Engineer: The target is a PH domain-containing protein from Kaistia: MDVLELLGALHNALQAGASVDDTESWMQAFGAIRREIEADPKSDKYDIETLDVLAGKLATLIAELEAGRPEPDFKPARTWVAALGAAVHRRRS

The starting nanobody, numbered sequentially along its chain, is: DVQLQESGGGLVQAGGSLRLSCAASGSISKALFMGWWRQAPGKEREFVARIDVNGGTKLADSVKGRFTISIDSAENTLALQMNRLKPEDTAVYYCFANKDDEYWGQGTQVTVSS

This is the structural model for those sequences.
Amino acid sequence: MDVLELLGALHNALQAGASVDDTESWMQAFGAIRREIEADPKSDKYDIETLDVLAGKLATLIAELEAGRPEPDFKPARTWVAALGAAVHRRRS
Amino acid sequence: DVQLQESGGGLVQAGGSLRLSCAASGSISKALFMGWWRQAPGKEREFVARIDVNGGTKLADSVKGRFTISIDSAENTLALQMNRLKPEDTAVYYCFANKDDEYWGQGTQVTVSS
Repeated sequence: MDVLELLGALHNALQAGASVDDTESWMQAFGAIRREIEADPKSDKYDIETLDVLAGKLATLIAELEAGRPEPDFKPARTWVAALGAAVHRRRS
Repeated sequence: DVQLQESGGGLVQAGGSLRLSCAASGSISKALFMGWWRQAPGKEREFVARIDVNGGTKLADSVKGRFTISIDSAENTLALQMNRLKPEDTAVYYCFANKDDEYWGQGTQVTVSS
């Protein structure tokens, strides 16, 4: 699956109504995104640093869901997925 | 590409302690999760403990208060301190990491005798 398709799917999945049952698929998608970006010779330091920040935001969201928080905050992870998608899209256009 | 190798397993009497270590070859820097699962004979593999990229930890209810997970990124190792061991903790313990793929160790046997 193309990395932009993976990012779009992850962005759409990270929204209110998602549950702890969805988190395994998020972890798999993130791993695939990381693998594709790290293998791409066009990726730069910004892309790698953005992956690292996104990993942190995703870990926080997963912890909130596992703790049963009534209103998990999806915004930080969604924001950084979108930022990464924009960076990848810009290099291709 | 990451390879994981567990060590520190063995035979211990109930109430005793063991410290498991997991040495990684290859970079585990910024892995989303690292942790431990275990499998007793005839049972499915079950979650024990994990640590995330932010240093947050989660432990299975059955081991809370008895087990502690830690990571030494300078030594590229993950540890599981197991205190007040019970016979039901007997299992093969597997190290795991989630980064660009899922990586698993070969397992180390922990046997707790009464």

Analyst: All structures and outcomes here are computed predictions, and experiments might show something different.

Engineer: Assume N98F is introduced in the binder's CDR3. Is binding predicted to drop?

Analyst: No, it's predicted to rise. The asparagine only grazes the target's M27, whereas phenylalanine lies against M27, Q28 and G31. Glycine has no side chain, so it probably leaves room for a flat ring on the helix. This candidate becomes the running best.

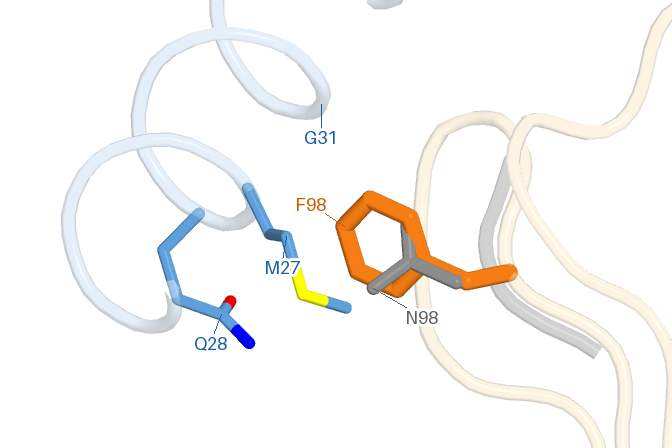
N98F beside target M27, Q28 and G31, with the old side chain gray, the new one orange and target residues blue. Each close-up shows one of several predicted models, with close polar atoms joined by dashes; the description keeps to bonds found in a majority of the models.

Engineer: Rate L32G+F98I+K99G, in CDR1 and CDR3, for predicted binding.

Analyst: Very harmful, most likely. In the running best, L32 rests on target M27, A55 and A59, F98 covers its helical patch, and K99 leans on target R34. The candidate has no reliable docking position. Stripping so much packing surface may explain that, but no single mutation can be blamed.

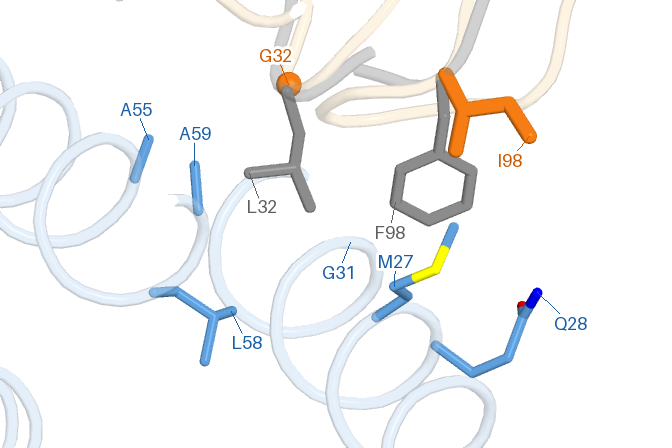
F98I and L32G, overlaid on the earlier pose, with target M27, Q28, G31, A55, L58 and A59.

Engineer: Does K30R, in CDR1, favour predicted binding or disfavour it?

Analyst: Neither, it seems. Arginine keeps lysine's backbone hydrogen bond to target R34 and trades packing against target D52 for a salt bridge with E38. It also brings its positive charge near R34, which may cancel the gain. The running best stays.

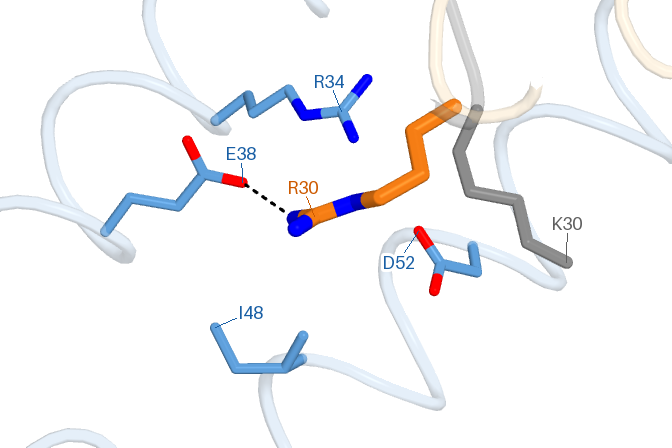
K30R with target R34, E38, I48 and D52.

Engineer: Assume K30R+K99Y+D100T goes in. Is binding predicted to drop?

Analyst: No, it's predicted to rise. R30 now pairs with target E38 and D52. K99 simply rests on target R34, while tyrosine packs and hydrogen-bonds with both R34 and E38. T100 preserves the aspartate's contacts with R34 and R35. Tyrosine's ring and hydroxyl plausibly suit these long, charged side chains, though the credit belongs to the set, which is carried forward.

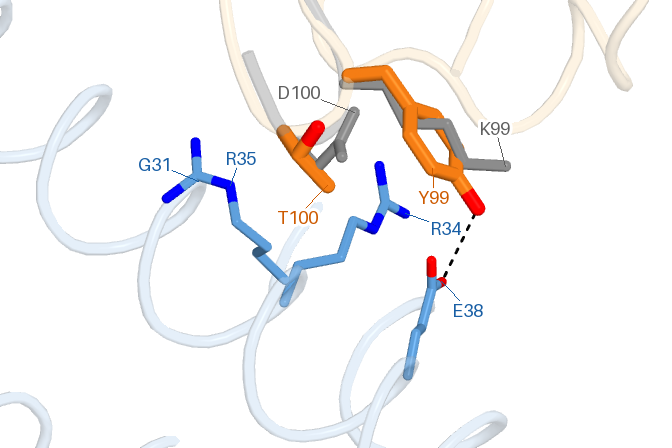
D100T and K99Y with target G31, R34, R35 and E38.

Engineer: How would you rate the predicted effect of R30S+F33D+T100N?

Analyst: Severely harmful, most likely, and no trustworthy pose emerges. Serine gives up R30's salt bridges, asparagine alters a contact with target R34 and R35, and aspartate puts a charge where CDR1's F33 meets target M27 and I62. Burying that charge could be costly, but these effects can't be separated.

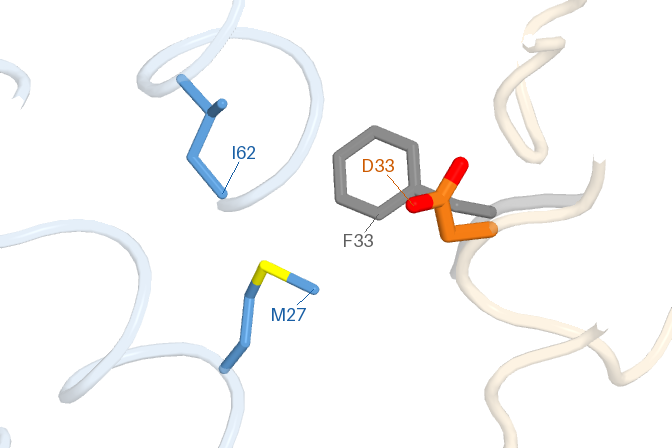
F33D, overlaid on the earlier pose, with target M27 and I62.

Engineer: Does L32I+Y99P+D101F favour binding in the model, or disfavour it?

Analyst: It strongly disfavours it, leaving the binder's placement uncertain. Isoleucine reshapes L32's fit against target M27, A55 and A59. Proline removes Y99's ring and hydroxyl and constrains the CDR3 backbone, while phenylalanine adds bulk where D101 only brushes target R35. Any of these could contribute.

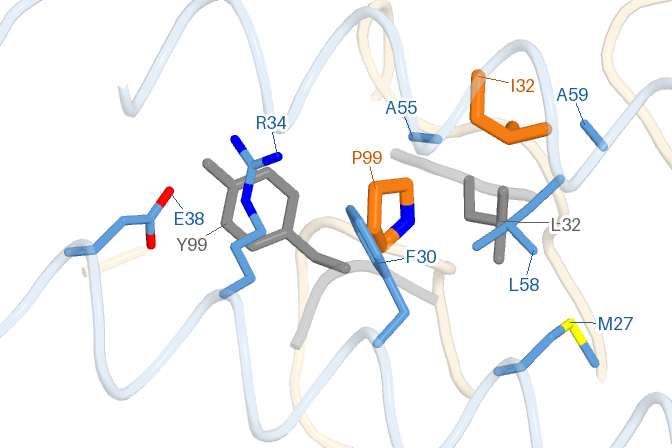
Y99P and L32I with target M27, F30, R34, E38, A55, L58 and A59.

Engineer: Suppose the binder takes L32Y+D52N+F98L. Is binding predicted to drop?

Analyst: Yes, sharply, with no dependable complex to inspect. L32 and the binder's own D52, in CDR2, both sit against target A59. Tyrosine may crowd that spot, asparagine removes a charge there, and leucine may cover target G31 less well than F98 does.

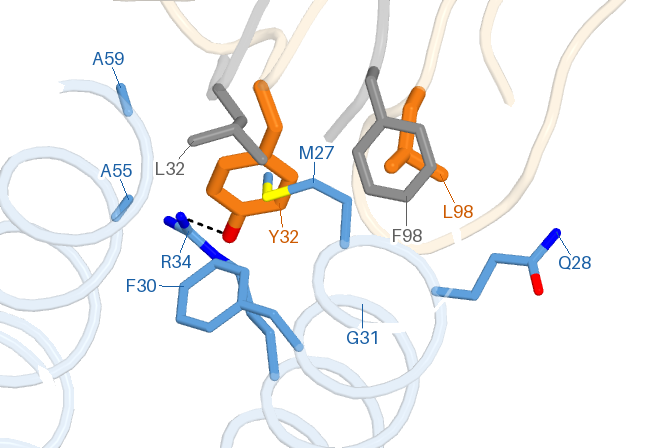
L32Y and F98L with target M27, Q28, F30, G31, R34, A55 and A59.

Engineer: Rate R30K+F98Q+T100D as a change to predicted binding.

Analyst: Very harmful, most likely. Q98 touches target M27 and hydrogen-bonds to its backbone, but loses the ring's packing on Q28 and G31. K30 pairs with target D52 but no longer E38, and D100 puts a negative charge near E38. The binder's Y99 also loses its backbone hydrogen bond to target R34. Losing the ring is a plausible cause, though it isn't isolated.

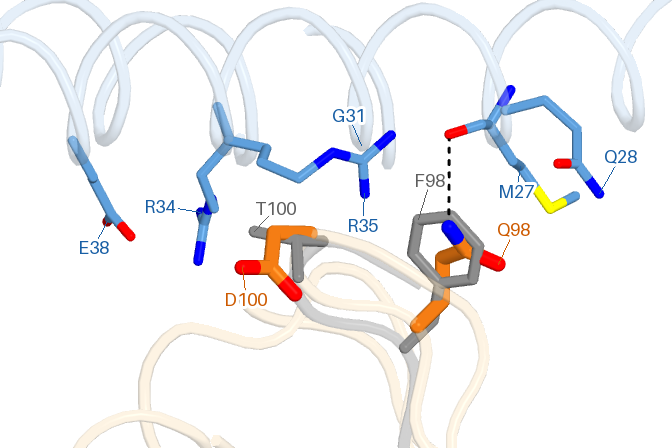
T100D and F98Q with target M27, Q28, G31, R34, R35 and E38.

Engineer: Is K58R, in CDR2, expected to favour binding or disfavour it?

Analyst: Neither, it seems. Both side chains form a salt bridge with target E66, and arginine adds some packing against it. Either positive residue appears adequate, and the running best keeps lysine.

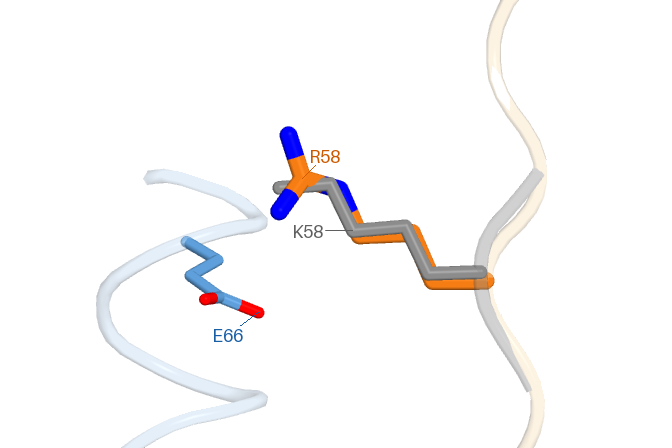
K58R with target E66.

Engineer: Assume T100Q is introduced. Is binding predicted to drop?

Analyst: No, it's predicted to stay level. Glutamine retains threonine's packing on target R34 and R35 and the backbone hydrogen bond to R35. It adds a hydrogen bond to E38, which may gain little if it merely replaces bonds to water. Threonine stays.

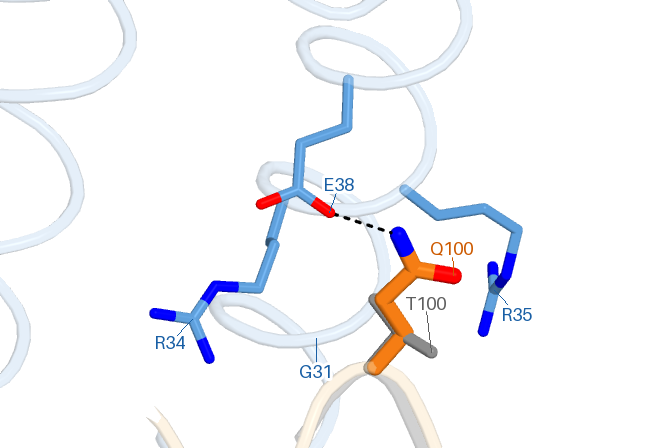
T100Q with target G31, R34, R35 and E38.

Engineer: What's your rating of L32Y+V53T+D101G for modelled binding?

Analyst: Highly harmful, most likely, and it finds no convincing pose. Tyrosine enlarges the snug L32, threonine adds a hydroxyl where CDR2's V53 meets target A55, and glycine removes a side chain that hardly reaches target R35. Both L32Y candidates fare badly, which hints at crowding, but each carries other mutations.

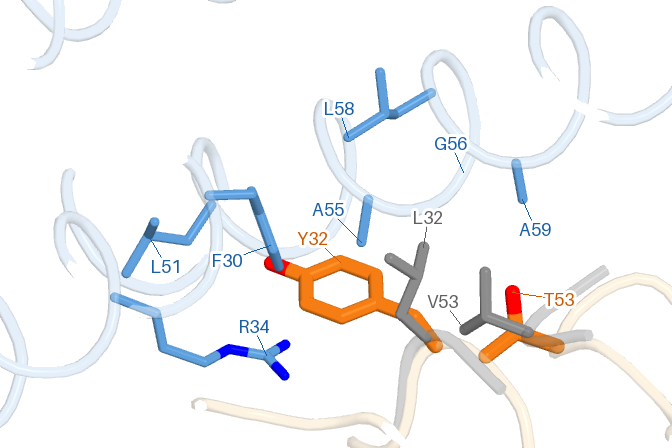
L32Y and V53T, overlaid on the earlier pose, with target F30, R34, L51, A55, G56, L58 and A59.

Engineer: Does F33A favour or disfavour predicted binding?

Analyst: It disfavours it. Phenylalanine spans target M27 and I62, while alanine makes no lasting contact. The salt bridge between binder K58 and target E66 disappears too, so the ring may both cover hydrophobic surface and help position CDR2.

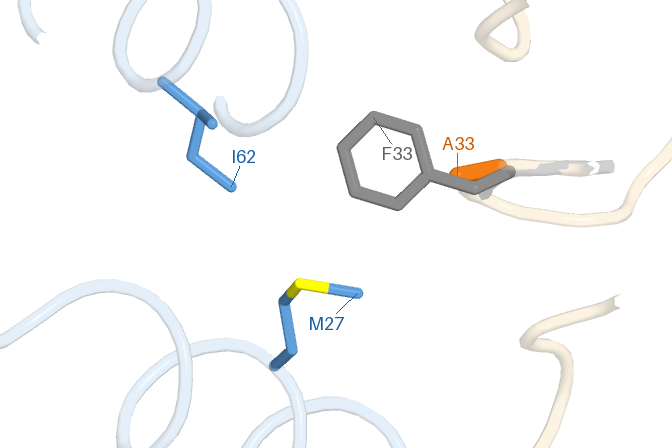
F33A with target M27 and I62.

Engineer: Say A31M goes into CDR1. Is binding predicted to drop?

Analyst: No, it's predicted to hold about level. Alanine only skims target R34, and methionine finds no consistent partner, so this side chain seems to matter little. The running best is unchanged.

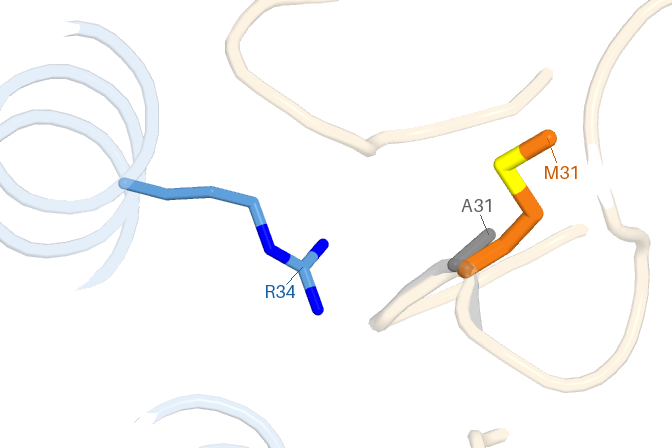
A31M with target R34.

Engineer: Rate T100D by itself for predicted binding.

Analyst: Neutral, most likely, so it isn't kept. Aspartate preserves threonine's contacts with target R34 and R35 and also touches G31. Position 100 seems tolerant, perhaps because its hydrogen bond involves backbone. Since K30R alone is also neutral, K99Y becomes the likeliest source of the gain from K30R+K99Y+D100T.

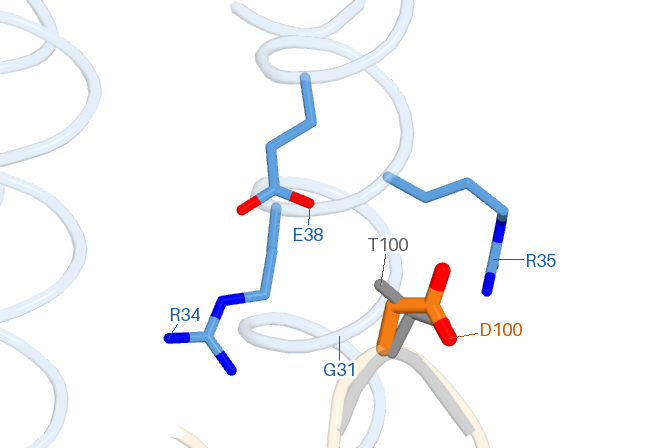
T100D with target G31, R34, R35 and E38.

Engineer: Does the model have R30M favouring binding or disfavouring it?

Analyst: Disfavouring it. Methionine keeps the backbone hydrogen bond to target R34 and lies against target D52, but cannot form arginine's salt bridges with E38 and D52. Given that lysine and arginine perform similarly, positive charge seems to count here, even with R34 close by.

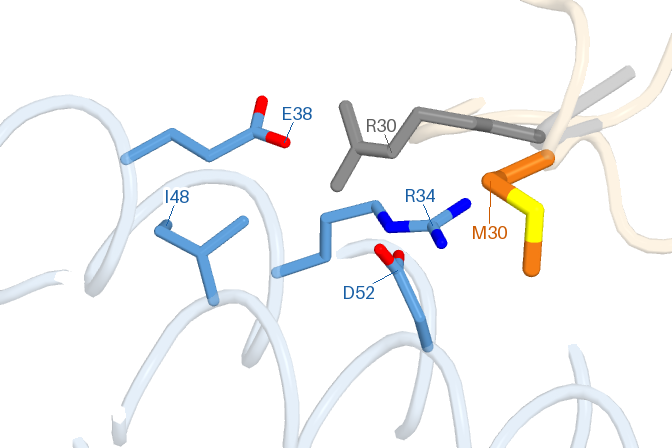
R30M with target R34, E38, I48 and D52.

Engineer: Assume the binder gets D52L. Is binding predicted to drop?

Analyst: Yes, and steeply. Aspartate touches only target A59, whereas leucine also reaches I62 and A63, and binder N54 picks up A59. However, L32 loses target A59, F33 loses I62 and V53 loses A55. The bulkier side chain apparently displaces its neighbours, so more contact at one position leaves a poorer fit overall.

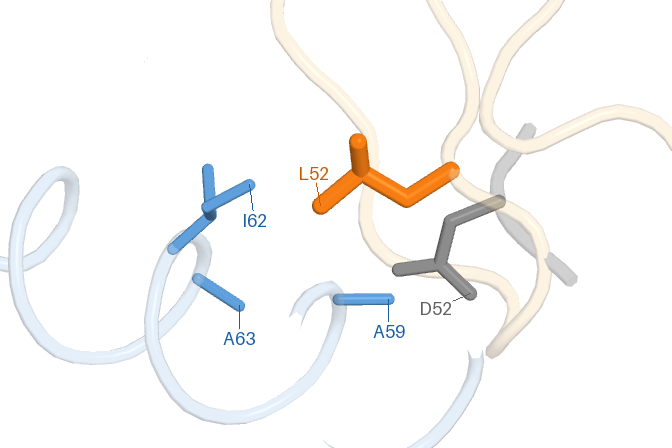
Binder D52L with target A59, I62 and A63.

Engineer: How do you rate A31M+D101G+E102K for predicted binding?

Analyst: Beneficial, most likely, and it becomes the running best. CDR3's E102 has no stable partner, while lysine forms a salt bridge with target E24. M31 stays uninvolved, and G101 just brushes target G31 where aspartate brushed R35. Binder R30 gains packing on target D52, and Y99 loses its backbone hydrogen bond to R34. The charge reversal is the most natural explanation, although glycine might also relax the loop.

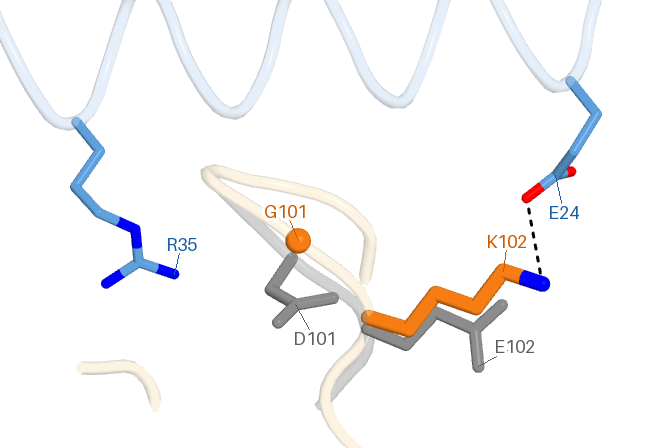
E102K and D101G with target E24 and R35.

Engineer: Does L32I+F33G+D52E favour the predicted interaction or disfavour it?

Analyst: It heavily disfavours it, and the model can't place the binder with confidence. Glycine removes F33's ring from target M27 and I62, while isoleucine and glutamate change the shapes that L32 and binder D52 present to target A59. That fits the result for F33A, though the individual costs are unknown.

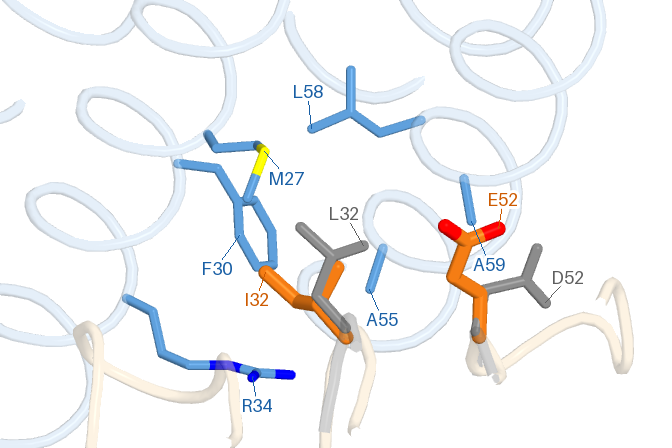
L32I and binder D52E, overlaid on the earlier pose, with target M27, F30, R34, A55, L58 and A59.

Engineer: Assume R50H+N54S+Y99Q is introduced. Is binding predicted to drop?

Analyst: Yes, by a large margin, with no credible pose. In CDR2, R50 pairs with target E66, and N54 hydrogen-bonds to target T60 and the backbone of G56. Histidine and serine may be too short to keep these links, and glutamine lacks the ring Y99 lays against target R34 and E38. Which matters most is unresolved.

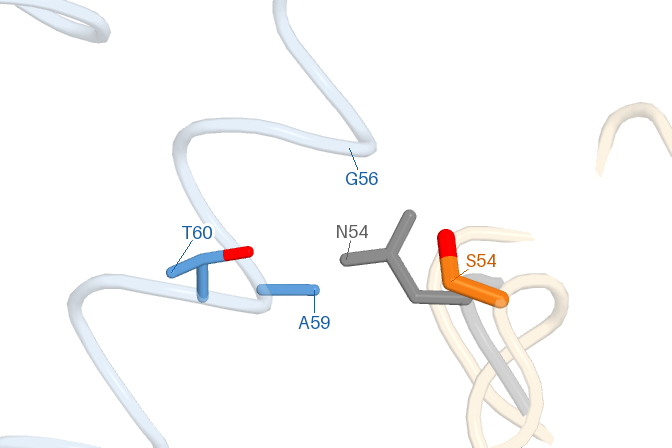
N54S, overlaid on the earlier pose, with target G56, A59 and T60.

Engineer: Which design is best overall?

Analyst: The one carrying K30R+A31M+N98F+K99Y+D100T+D101G+E102K. It is predicted to bind far better than the starting nanobody, with a confidently modelled interface: DVQLQESGGGLVQAGGSLRLSCAASGSISRMLFMGWWRQAPGKEREFVARIDVNGGTKLADSVKGRFTISIDSAENTLALQMNRLKPEDTAVYYCFAFYTGKYWGQGTQVTVSS

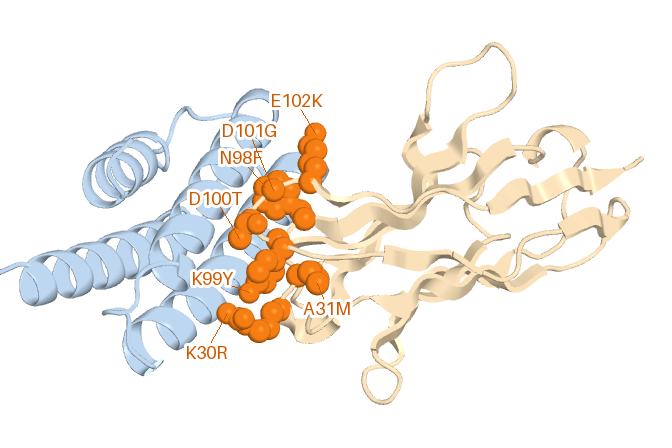
The whole final complex, with the target pale blue, the binder pale orange and side chains that differ from the start as orange spheres.

Engineer: What does this target want from a binder?

Analyst: The predictions favour aromatic rings against its helices: F98 over target M27, Q28 and G31, F33 on M27 and I62, and probably Y99 along R34 and E38. Around target A55 and A59, they favour keeping the binder's compact L32, D52 and V53, with N54 hydrogen-bonding to G56 and T60. Of those four, only position 52 is tested alone.

They also favour positive side chains facing acidic ones: binder position 30 near target E38 and D52, positions 50 and 58 near E66, and probably 102 near E24. Positions 31 and 100 tolerate the substitutions tried singly. The changes to avoid are shrinking the rings, removing the charge at 30, and putting a bulky hydrophobic residue at binder position 52, where extra contacts appear to cost the neighbours theirs.